# Tuning an antibody against ZapA

A glycine sat in a short loop between two strands of the bacterial cell division protein ZapA, its backbone left accessible by the lack of a side chain. The antibody Fv followed here lay across that loop, with its heavy chain on the strands and its light chain reaching toward the neighbouring helices. All structures and outcomes below were computed predictions, and none was measured in an experiment.

ZapA sequence: MSTQAVEIQVLGRILKVNCPTGQEDALREAAKDFDQRLQDLSERTKINNAEQLLMFTGLNICNELHQQRHEQQGNDSNLSNRINALAESLDKALQNQPKR

Starting antibody: VH: EVQLVQSGAEVKKPGSSVKVSCKASGYTFTDHFISWVRQAPGQGLEWMGVISPSTGDTNYAQKFQGRVTITADESTSTAYMELSSLRSEDTAVYYCARASGTNVFNLEYWGQGTLVTVSS VL: NFMLTQPHSVSESPGKTVTISCTRSSGNIGIAPVQWYQQRPGSAPTTVIYENDKRPSGVPDRFSGSIDSSSNSASLTISGLKTEDEADYYCQSGDSRNNDQVFGGGTKLTVL

This is the structural model for those sequences.
């Protein structure tokens, strides 16, 4: 898999990041999202120390990721249970059908 | 030994264009952004735009969008700023400045300036 | 999208301390780092403070920078004022989301 170096900025800090070819736009969008989250946190909290903003925003993103995994695992189990329950109900309905 | 040497003073007529050069030496040209800043006589500093020499990507101040073009030639380690549709208000000293490698706002080294005079 | 406002001029006697303010009109000061440049007549600007409070090599420690979040301003403080400090001083910052860079209007420092 080929990679390309991409320049991004977060709070004016310049980063050169290796990126798989074809994913450059996704990386630029992630950097913009991260930069926006930092600005939003600063505005809400009046924190203007970059190190604190970076640490707190990073923790918030990690927490969101963990919550998404928990929600995905729960949704998959619930969907599987509902599919099994539907299949069982349909099976019973078909067995009890009278012949015409 | 980081040096930014700009082209000489120019006198231009309204409606024409000017292209100022900025030859960089003493560092790896593609490692640092180059900004262009102007200063009208007796006035303050005004940011015009910036280029990444490694990618060619540019950003321009809204005031100059559509009139300014910033380019970089890696083979000669030279950045250029071209301003079109010149007016008398564009009379100014034009500076190129090299940003730090880690912070695009920190303009560490400045060229000597190029006076562009726009008069009839 | 924002402005940096500085006093037009300040003056003080040699040996004294002067503070030059730089107030940001919108967004929190210091998020995009603040620089201070010194410009003597006929010369290009040179950096005296970068990244809010840091001094480049060769800049005396009597130059200091600070951020005050309550007034949304940055300050350049010069103690032990010398006649050679007489110059124009500009603050500068920006917004990384749109790569905007903004200079303050400049402050003429006179040493009397």
């Amino acid at each position: 898999m080929s990679t390309q170096a991409v320049e991004i900025q977060v709070l004016g800090r310049i980063l050169k990041v290796n990126c798989p070819t074809g994913q450059e736009d996704a990386l630029r969008e992630a950097a913009k999202d991260f930069d926006q989250r930092l600005q939003d946190l600063s505005e809400r909290t009046k924190i203007n120390n970059a190190e604190q903003l970076l640490m707190f925003t990073g923790l918030n993103i990690c927490n969101e990721l963990h919550q998404q995994r928990h929600e995905q695992q729960g949704n998959d189990s619930n969907l599987s249970n509902r599919i099994n329950a539907l299949a069982e109900s349909l099976d019973k309905a078909l067995q009890n059908q009278p012949k015409r | 030994e980081v040096q930014l040497v700009q082209s000489g003073a120019e006198v231009k007529k309204p409606g024409s264009s000017v292209k100022v050069s900025c030859k960089a030496s003493g560092y790896t040209f593609t490692d640092h952004f180059i900004s262009w800043v102007r200063q009208a006589p007796g006035q303050g500093l005004e940011w015009m735009g910036v280029i990444s020499p490694s990618t060619g990507d540019t950003n321009y101040a809204q005031k100059f969008q559509g009139r300014v073009t910033i380019t970089a030639d890696e083979s000669t380690s030279t950045a250029y700023m071209e301003l079109s549709s010149l007016r008398s208000e564009d009379t100014a000293v034009y500076y190129c400045a090299r940003a730090s490698g880690t912070n695009v706002f920190n303009l560490e080294y400045w060229g000597q300036g190029t006076l562009v005079t726009v008069s009839s | 999208n924002f402005m940096l406002t500085q006093p037009h001029s300040v003056s003080e006697s040699p040996g004294k301390t002067v503070t030059i303010s730089c107030t940001r009109s919108s967004g929190n000061i210091g998020i995009a780092p603040v620089q201070w440049y010194q410009q003597r007549p006929g010369s290009a600007p040179t950096t005296v403070i970068y990244e809010n409070d840091k001094r480049p090599s060769g800049v005396p420690d009597r130059f200091s920078g600070s951020i005050d979040s309550s007034s949304n301003s940055a300050s350049l403080t010069i103690s032990g004022l010398k006649t050679e400090d007489e110059a124009d001083y500009y603050c500068q910052s920006g917004d990384s989301r749109n790569n905007d860079q903004v200079f303050g209007g400049g402050t003429k420092l006179t040493v009397l």

Numbering is sequential along each chain, without an antibody numbering scheme. Antibody residues are labelled heavy-chain or light-chain, and their contact partners belong to ZapA.

In the starting model, heavy-chain V104 and T102, in CDR-H3, formed backbone-to-backbone hydrogen bonds with that glycine, G12, and with I14, respectively. Heavy-chain F33 rested against E7 and I14, and heavy-chain D31 formed a salt bridge with K16. CDR-L1 met ZapA around S42, N48 and L53, while CDR-L3 reached from Q9 and L11 to D35 and Q39. Each round began from the best design so far and was compared with it.

## Round 1: light-chain N28Q

Light-chain N28Q was predicted to be neutral and was not kept. In CDR-L1, the asparagine had hydrogen-bonded to the side chain and backbone of S42. Glutamine, one methylene longer, lay against S42 and K46 and bonded to the K46 backbone instead, apparently an even trade.

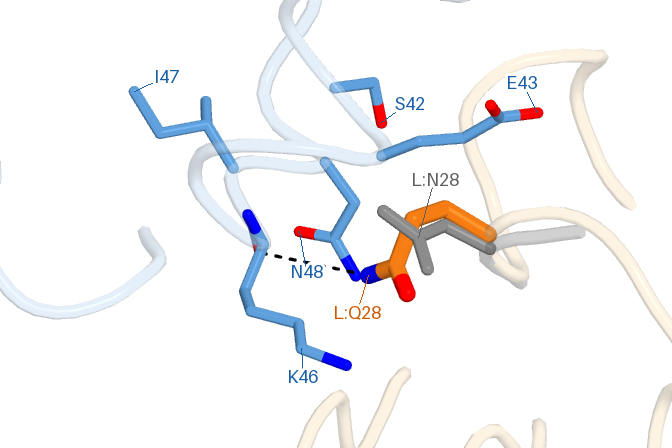
Light-chain N28Q is shown with the old side chain in gray, the new one in orange and ZapA residues, including S42 and K46, in blue. Only one of the repeated predictions is pictured each time, with dashes for its possible hydrogen bonds; the text goes by what most predictions agree on, which may be fewer bonds.

## Round 2: light-chain R97H

The calculation disfavored light-chain R97H. This CDR-L3 arginine had lain along Q36 and Q39 while its backbone bonded to D35. The variant could not be placed reliably, but a short, rigid histidine may have been unable to follow the helix surface as arginine did.

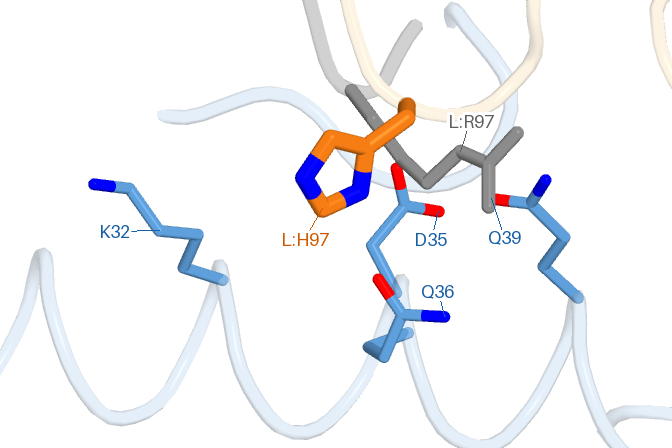
Light-chain R97H is shown near ZapA D35, Q36 and Q39.

## Round 3: light-chain I29V/G30D/I31L

With light-chain I29V/G30D/I31L, the modelled interaction got weaker. In this stretch of CDR-L1, the I29 backbone had bonded to ZapA N48, G30 had grazed it, and I31 had nestled against ZapA S42, N48 and L53. No dependable pose emerged. Replacing a flexible glycine or reshaping its hydrophobic neighbours could each have disturbed the loop.

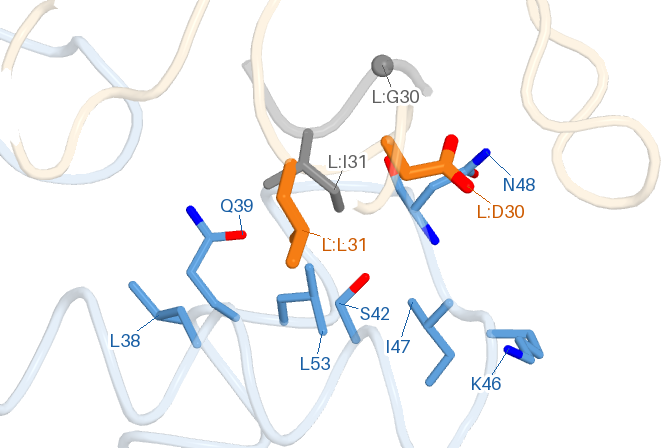
Light-chain G30D/I31L is overlaid on the earlier design's pose near ZapA S42, N48 and L53.

## Round 4: heavy-chain S52Y/T102K and light-chain N28H

Heavy-chain S52Y/T102K with light-chain N28H scored far below the best design so far. The original residues had made hydrogen bonds to E7, the I14 backbone and S42, respectively. Every replacement was bulkier, so crowding was plausible, although the uncertain pose pointed to no single cause.

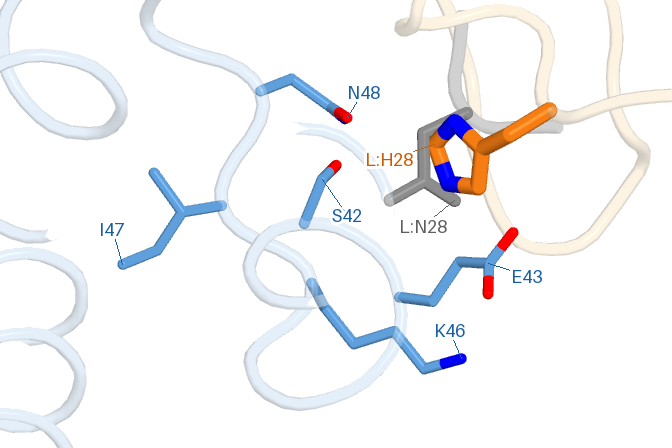
Light-chain N28H appears beside ZapA S42, K46 and N48.

## Round 5: heavy-chain T102V and light-chain G30I/I31S

Heavy-chain T102V plus light-chain G30I/I31S was predicted to be strongly deleterious, and its contacts could not be assigned. Valine could in principle have preserved the backbone bond to I14. In CDR-L1, however, isoleucine added bulk near N48 and serine offered less hydrophobic surface to L53, either of which might have been costly.

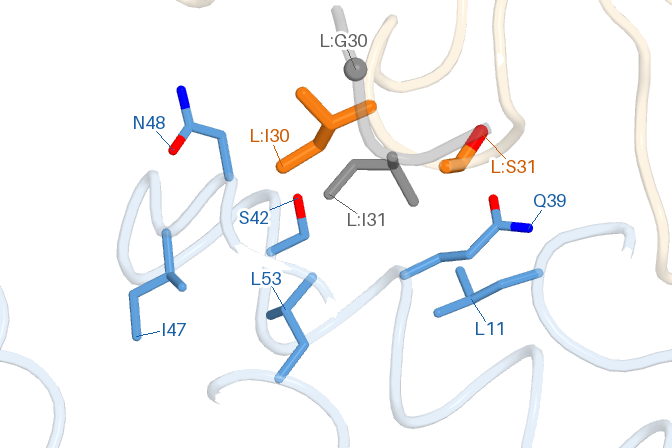
Light-chain G30I/I31S is drawn with ZapA L11, S42, N48 and L53.

## Round 6: light-chain R97N

Light-chain R97N scored below the starting antibody, which remained the best design so far. The model did not settle on a placement. Asparagine, like histidine, lacked arginine's reach along Q36 and Q39 and its dependable positive charge, suggesting that length, charge or both mattered.

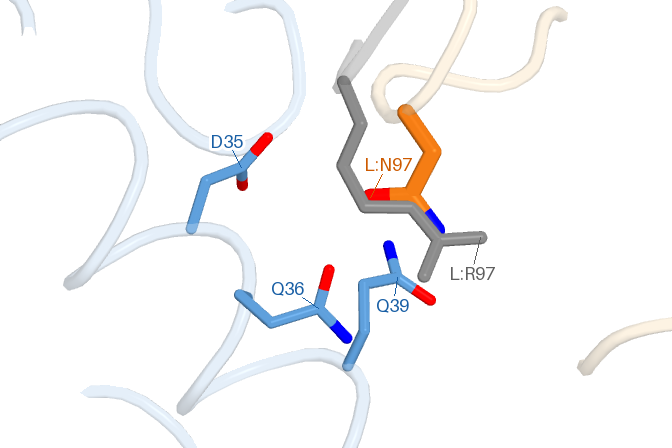
Light-chain R97N appears with ZapA D35, Q36 and Q39.

## Round 7: light-chain N28Q/P33N/N99K

Light-chain N28Q/P33N/N99K was favored by the calculation and carried forward. Light-chain Q28 exchanged the hydrogen bonds to S42 for packing against S42, K46 and N48. Light-chain position 33 shifted its glancing contact from L11 to R13, and light-chain K99, in CDR-L3, leaned on Q9 where asparagine had hydrogen-bonded.

Nearby, light-chain I31 lost its packing on S42 but gained a backbone bond to R13, perhaps because removing proline let CDR-L1 adjust. Since N28Q alone had been neutral, the gain probably needed at least one of the other changes.

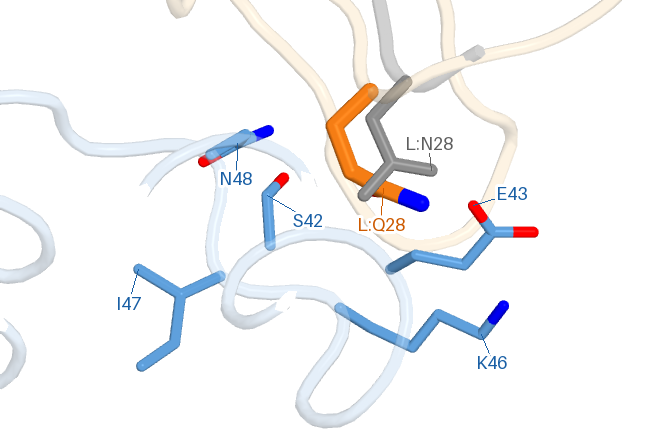
Light-chain N28Q is shown beside ZapA S42, K46 and N48.

## Round 8: heavy-chain D31Q and light-chain Q28Y

Pairing heavy-chain D31Q with light-chain Q28Y made the modelled interaction much weaker and left the pose unresolved. Neutral glutamine could not reproduce the CDR-H1 salt bridge to K16, and tyrosine may have fitted poorly among S42, K46 and N48. Their separate costs were unknown.

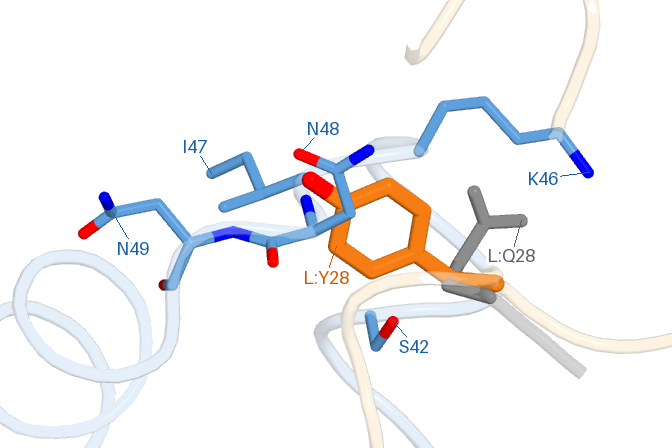
Light-chain Q28Y is superimposed on the earlier design's pose near ZapA S42, K46 and N48.

## Round 9: heavy-chain V104I and light-chain I29H/R97K

The calculation strongly disfavored heavy-chain V104I with light-chain I29H/R97K. The valine had fitted against Q9, G12 and I14, while light-chain I29 by then only brushed N48 and light-chain R97 rested on Q39. Even an extra carbon might have crowded the G12 loop, but with simultaneous changes and no trustworthy structure, that remained a guess.

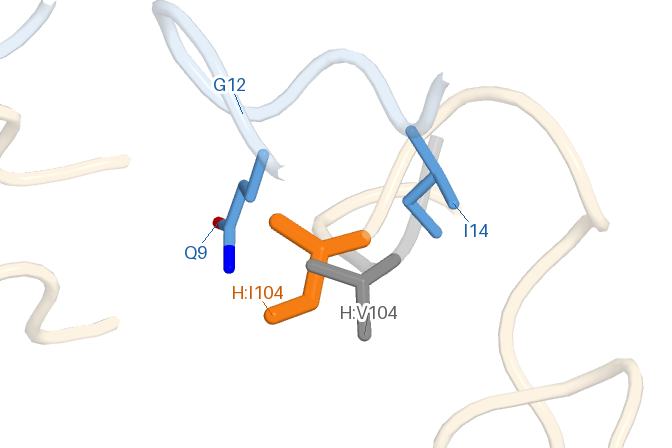
Heavy-chain V104I is drawn with ZapA Q9, G12 and I14.

## Round 10: heavy-chain V104H

On its own, heavy-chain V104H scored far below the best design so far. Valine had combined packing on Q9, G12 and I14 with a backbone bond to G12. The variant's contacts were uncertain, but a larger, polar ring probably suited this close approach less well than a compact hydrophobic group.

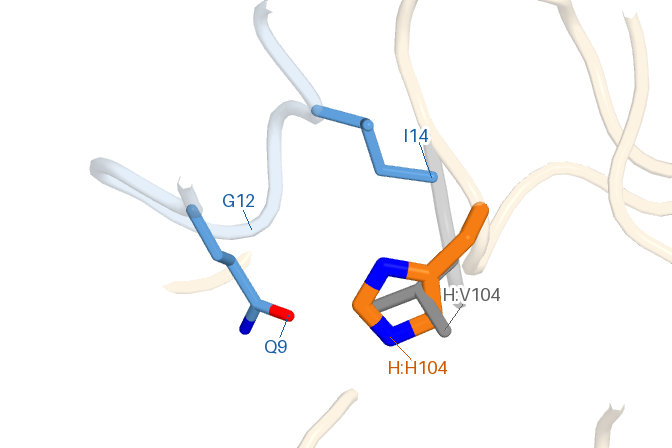
Heavy-chain V104H appears near ZapA Q9, G12 and I14.

## Round 11: heavy-chain N103D

Heavy-chain N103D was predicted to be beneficial and was kept. The CDR-H3 asparagine had skimmed L11 through I14, whereas aspartate brushed only G12 and I14. Elsewhere, light-chain I31 gained packing on L11 and light-chain Q28 lost it on N48. The direct contacts did not explain the gain. Negative charge may have suited the neighbourhood of R13 and K16, though no salt bridge from this residue appeared.

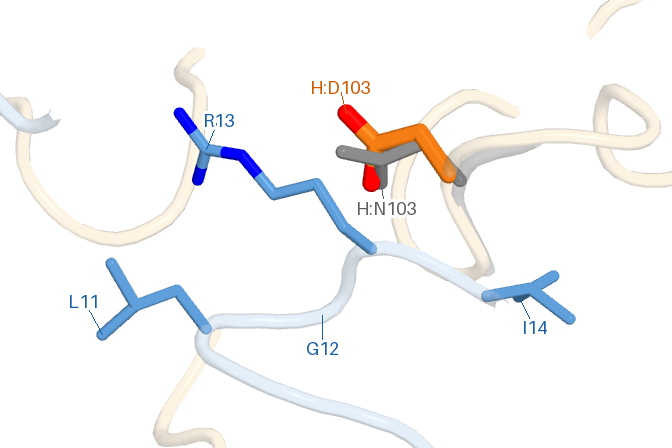
Heavy-chain N103D is shown alongside ZapA L11, G12, R13 and I14.

## Round 12: light-chain I31V/A32V

The modelled interaction got stronger with light-chain I31V/A32V, and both changes stayed. Light-chain V31 preserved the packing on L11, N48 and L53 and the backbone bond to R13. Light-chain V32 added Q39 to alanine's faint contacts with L11 and R13, and light-chain I29 regained its backbone bond to N48. Moving bulk between neighbours may have seated CDR-L1 better.

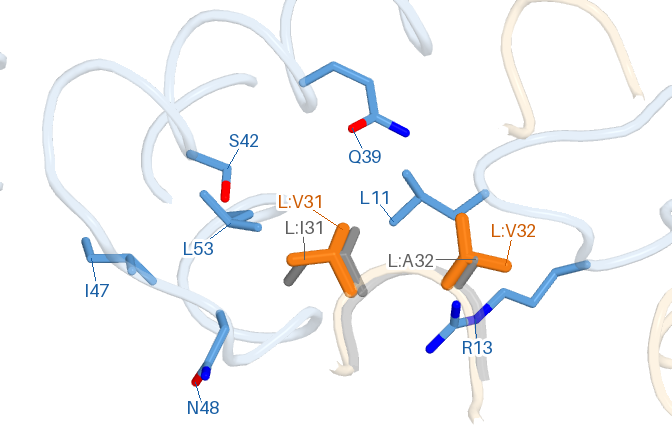
Light-chain I31V/A32V is shown near ZapA L11, R13, N48 and L53, with the old antibody laid onto the new pose.

## Round 13: heavy-chain T55S/D103L/V104S

Heavy-chain T55S/D103L/V104S was strongly disfavored by the calculation. Positions 55, in CDR-H2, and 103 stayed marginal at the interface. Heavy-chain S104 kept the G12 backbone bond and I14 contact and added hydrogen bonds to Q9 and G12, but lost valine's packing on both. Heavy-chain F33 also stopped packing on E7. The added bonds evidently did not offset the costs, which may have included both lost packing and the lost negative charge.

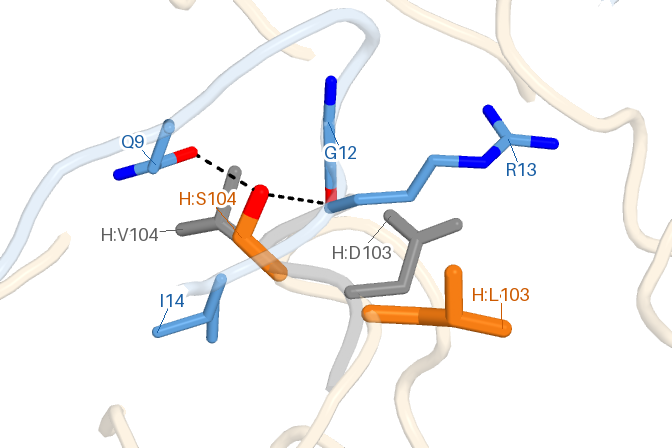
Heavy-chain D103L/V104S appears with ZapA Q9, G12, R13 and I14.

## Round 14: light-chain N33G/S96N/R97Q

Light-chain N33G/S96N/R97Q scored far below the best design so far. Glycine gave up the faint R13 contact. At light-chain position 96, asparagine still reached L11 and D35 but lacked serine's hydrogen bond to Q39, while the glutamine next door lay on Q36 instead of Q39. CDR-L3 thus lost contact with Q39 at both positions, a plausible contributor to the drop.

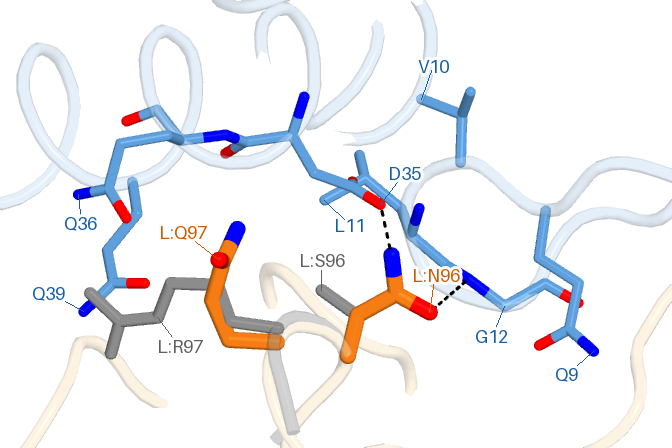
Light-chain S96N/R97Q is drawn with ZapA L11, D35, Q36 and Q39.

## Round 15: heavy-chain S100W/T102V/D103Y

Heavy-chain S100W/T102V/D103Y was predicted to be highly deleterious. The threonine's backbone had paired with I14, with the serine and aspartate touching ZapA only lightly. No reliable complex resulted. Large aromatic rings may have obstructed the backbone pairing, and the negative charge from round 11 was again removed.

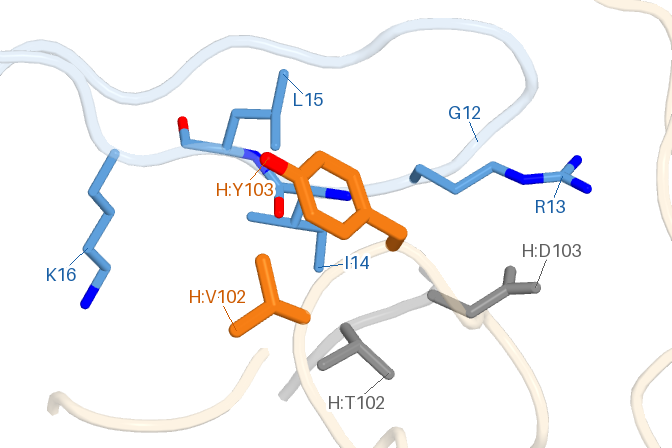
Heavy-chain T102V/D103Y is overlaid on the earlier design's pose beside ZapA G12 through K16.

## Round 16: heavy-chain S54L

Heavy-chain S54L scored about level with the best design so far and was not adopted. This CDR-H2 serine had hydrogen-bonded to E7, and leucine packed against it instead. The bond seemed replaceable, perhaps because heavy-chain S52 also offered E7 a hydroxyl.

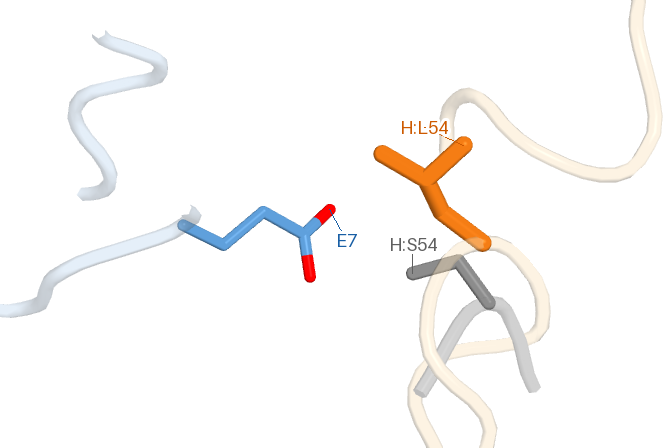
Heavy-chain S54L is shown beside ZapA E7.

## Round 17: light-chain S96T

Light-chain S96T weakened the modelled interaction. Threonine stayed against L11 but lost serine's hydrogen bonds to D35 and Q39, and light-chain K99 lost its packing on Q9. The added methyl probably kept the hydroxyl from pointing toward its partners.

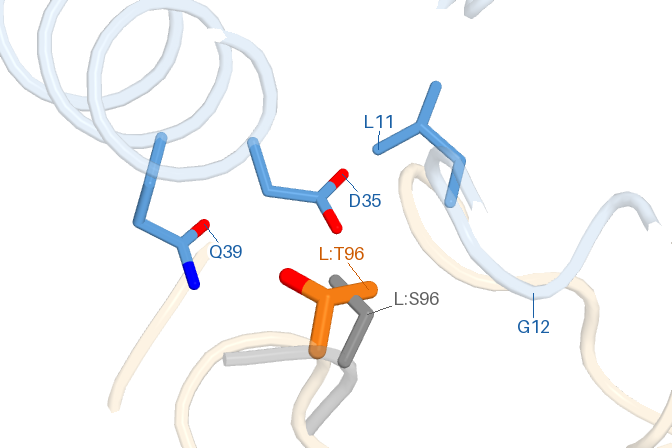
Light-chain S96T appears with ZapA L11, D35 and Q39.

## Round 18: heavy-chain S54L/T55S/G101E

The calculation favored heavy-chain S54L/T55S/G101E, and the changes were kept. Leucine again traded a hydrogen bond for packing on E7, and position 55 still only grazed that residue. In CDR-H3, glutamate retained glycine's slight contact with I14 and also brushed K16. Because S54L alone had been neutral, attraction to K16 was a tempting explanation, but G101E was never tested separately.

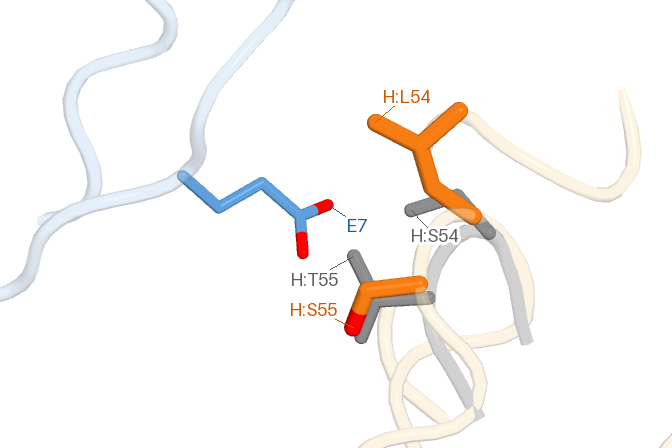
Heavy-chain S54L/T55S is drawn next to ZapA E7.

## The resulting design

The best design overall carried heavy-chain S54L/T55S/G101E/N103D and light-chain N28Q/I31V/A32V/P33N/N99K. It scored far above the starting antibody, and its interface was predicted with confidence. In that model, light-chain V32 packed against L11, light-chain N33 hydrogen-bonded to R13, and light-chain R97 formed a salt bridge with E43.

Final antibody: VH: EVQLVQSGAEVKKPGSSVKVSCKASGYTFTDHFISWVRQAPGQGLEWMGVISPLSGDTNYAQKFQGRVTITADESTSTAYMELSSLRSEDTAVYYCARASETDVFNLEYWGQGTLVTVSS VL: NFMLTQPHSVSESPGKTVTISCTRSSGQIGVVNVQWYQQRPGSAPTTVIYENDKRPSGVPDRFSGSIDSSSNSASLTISGLKTEDEADYYCQSGDSRNKDQVFGGGTKLTVL

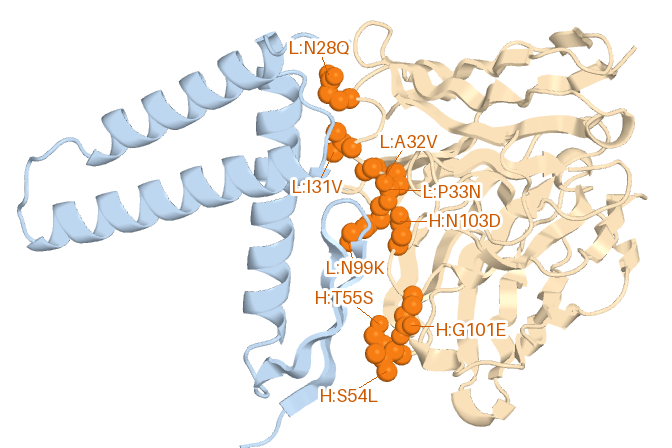
The whole final complex is shown with ZapA in pale blue, the antibody in pale orange and the side chains that differ from the start as orange spheres.

## What ZapA wanted from a binder

The predictions favored a CDR-H3 whose backbone paired with G12 and I14 through heavy-chain positions 104 and 102, with a compact hydrophobic valine at 104. Heavy-chain F33 and F105 supplied aromatic packing, though neither was varied. Acidic residues near the basic R13 and K16 were also a feature of the favored designs: heavy-chain D31, D103 and E101, of which only D103 was tested alone. Near E7, heavy-chain S52 provided a hydrogen bond, while position 54 accepted serine or leucine.

On the light chain, the calculation preferred a small serine at 96 to bond with D35 and Q39, and a long, positive arginine at 97 to reach Q39 and E43. Paired valines at light-chain 31 and 32 suited the surface around L11 and L53.

The predictions argued against histidine at heavy-chain 104, threonine at light-chain 96 and shorter residues at light-chain 97. Less directly, combined changes warned against adding aromatic bulk to CDR-H3 or trading its valine packing for extra hydrogen bonds.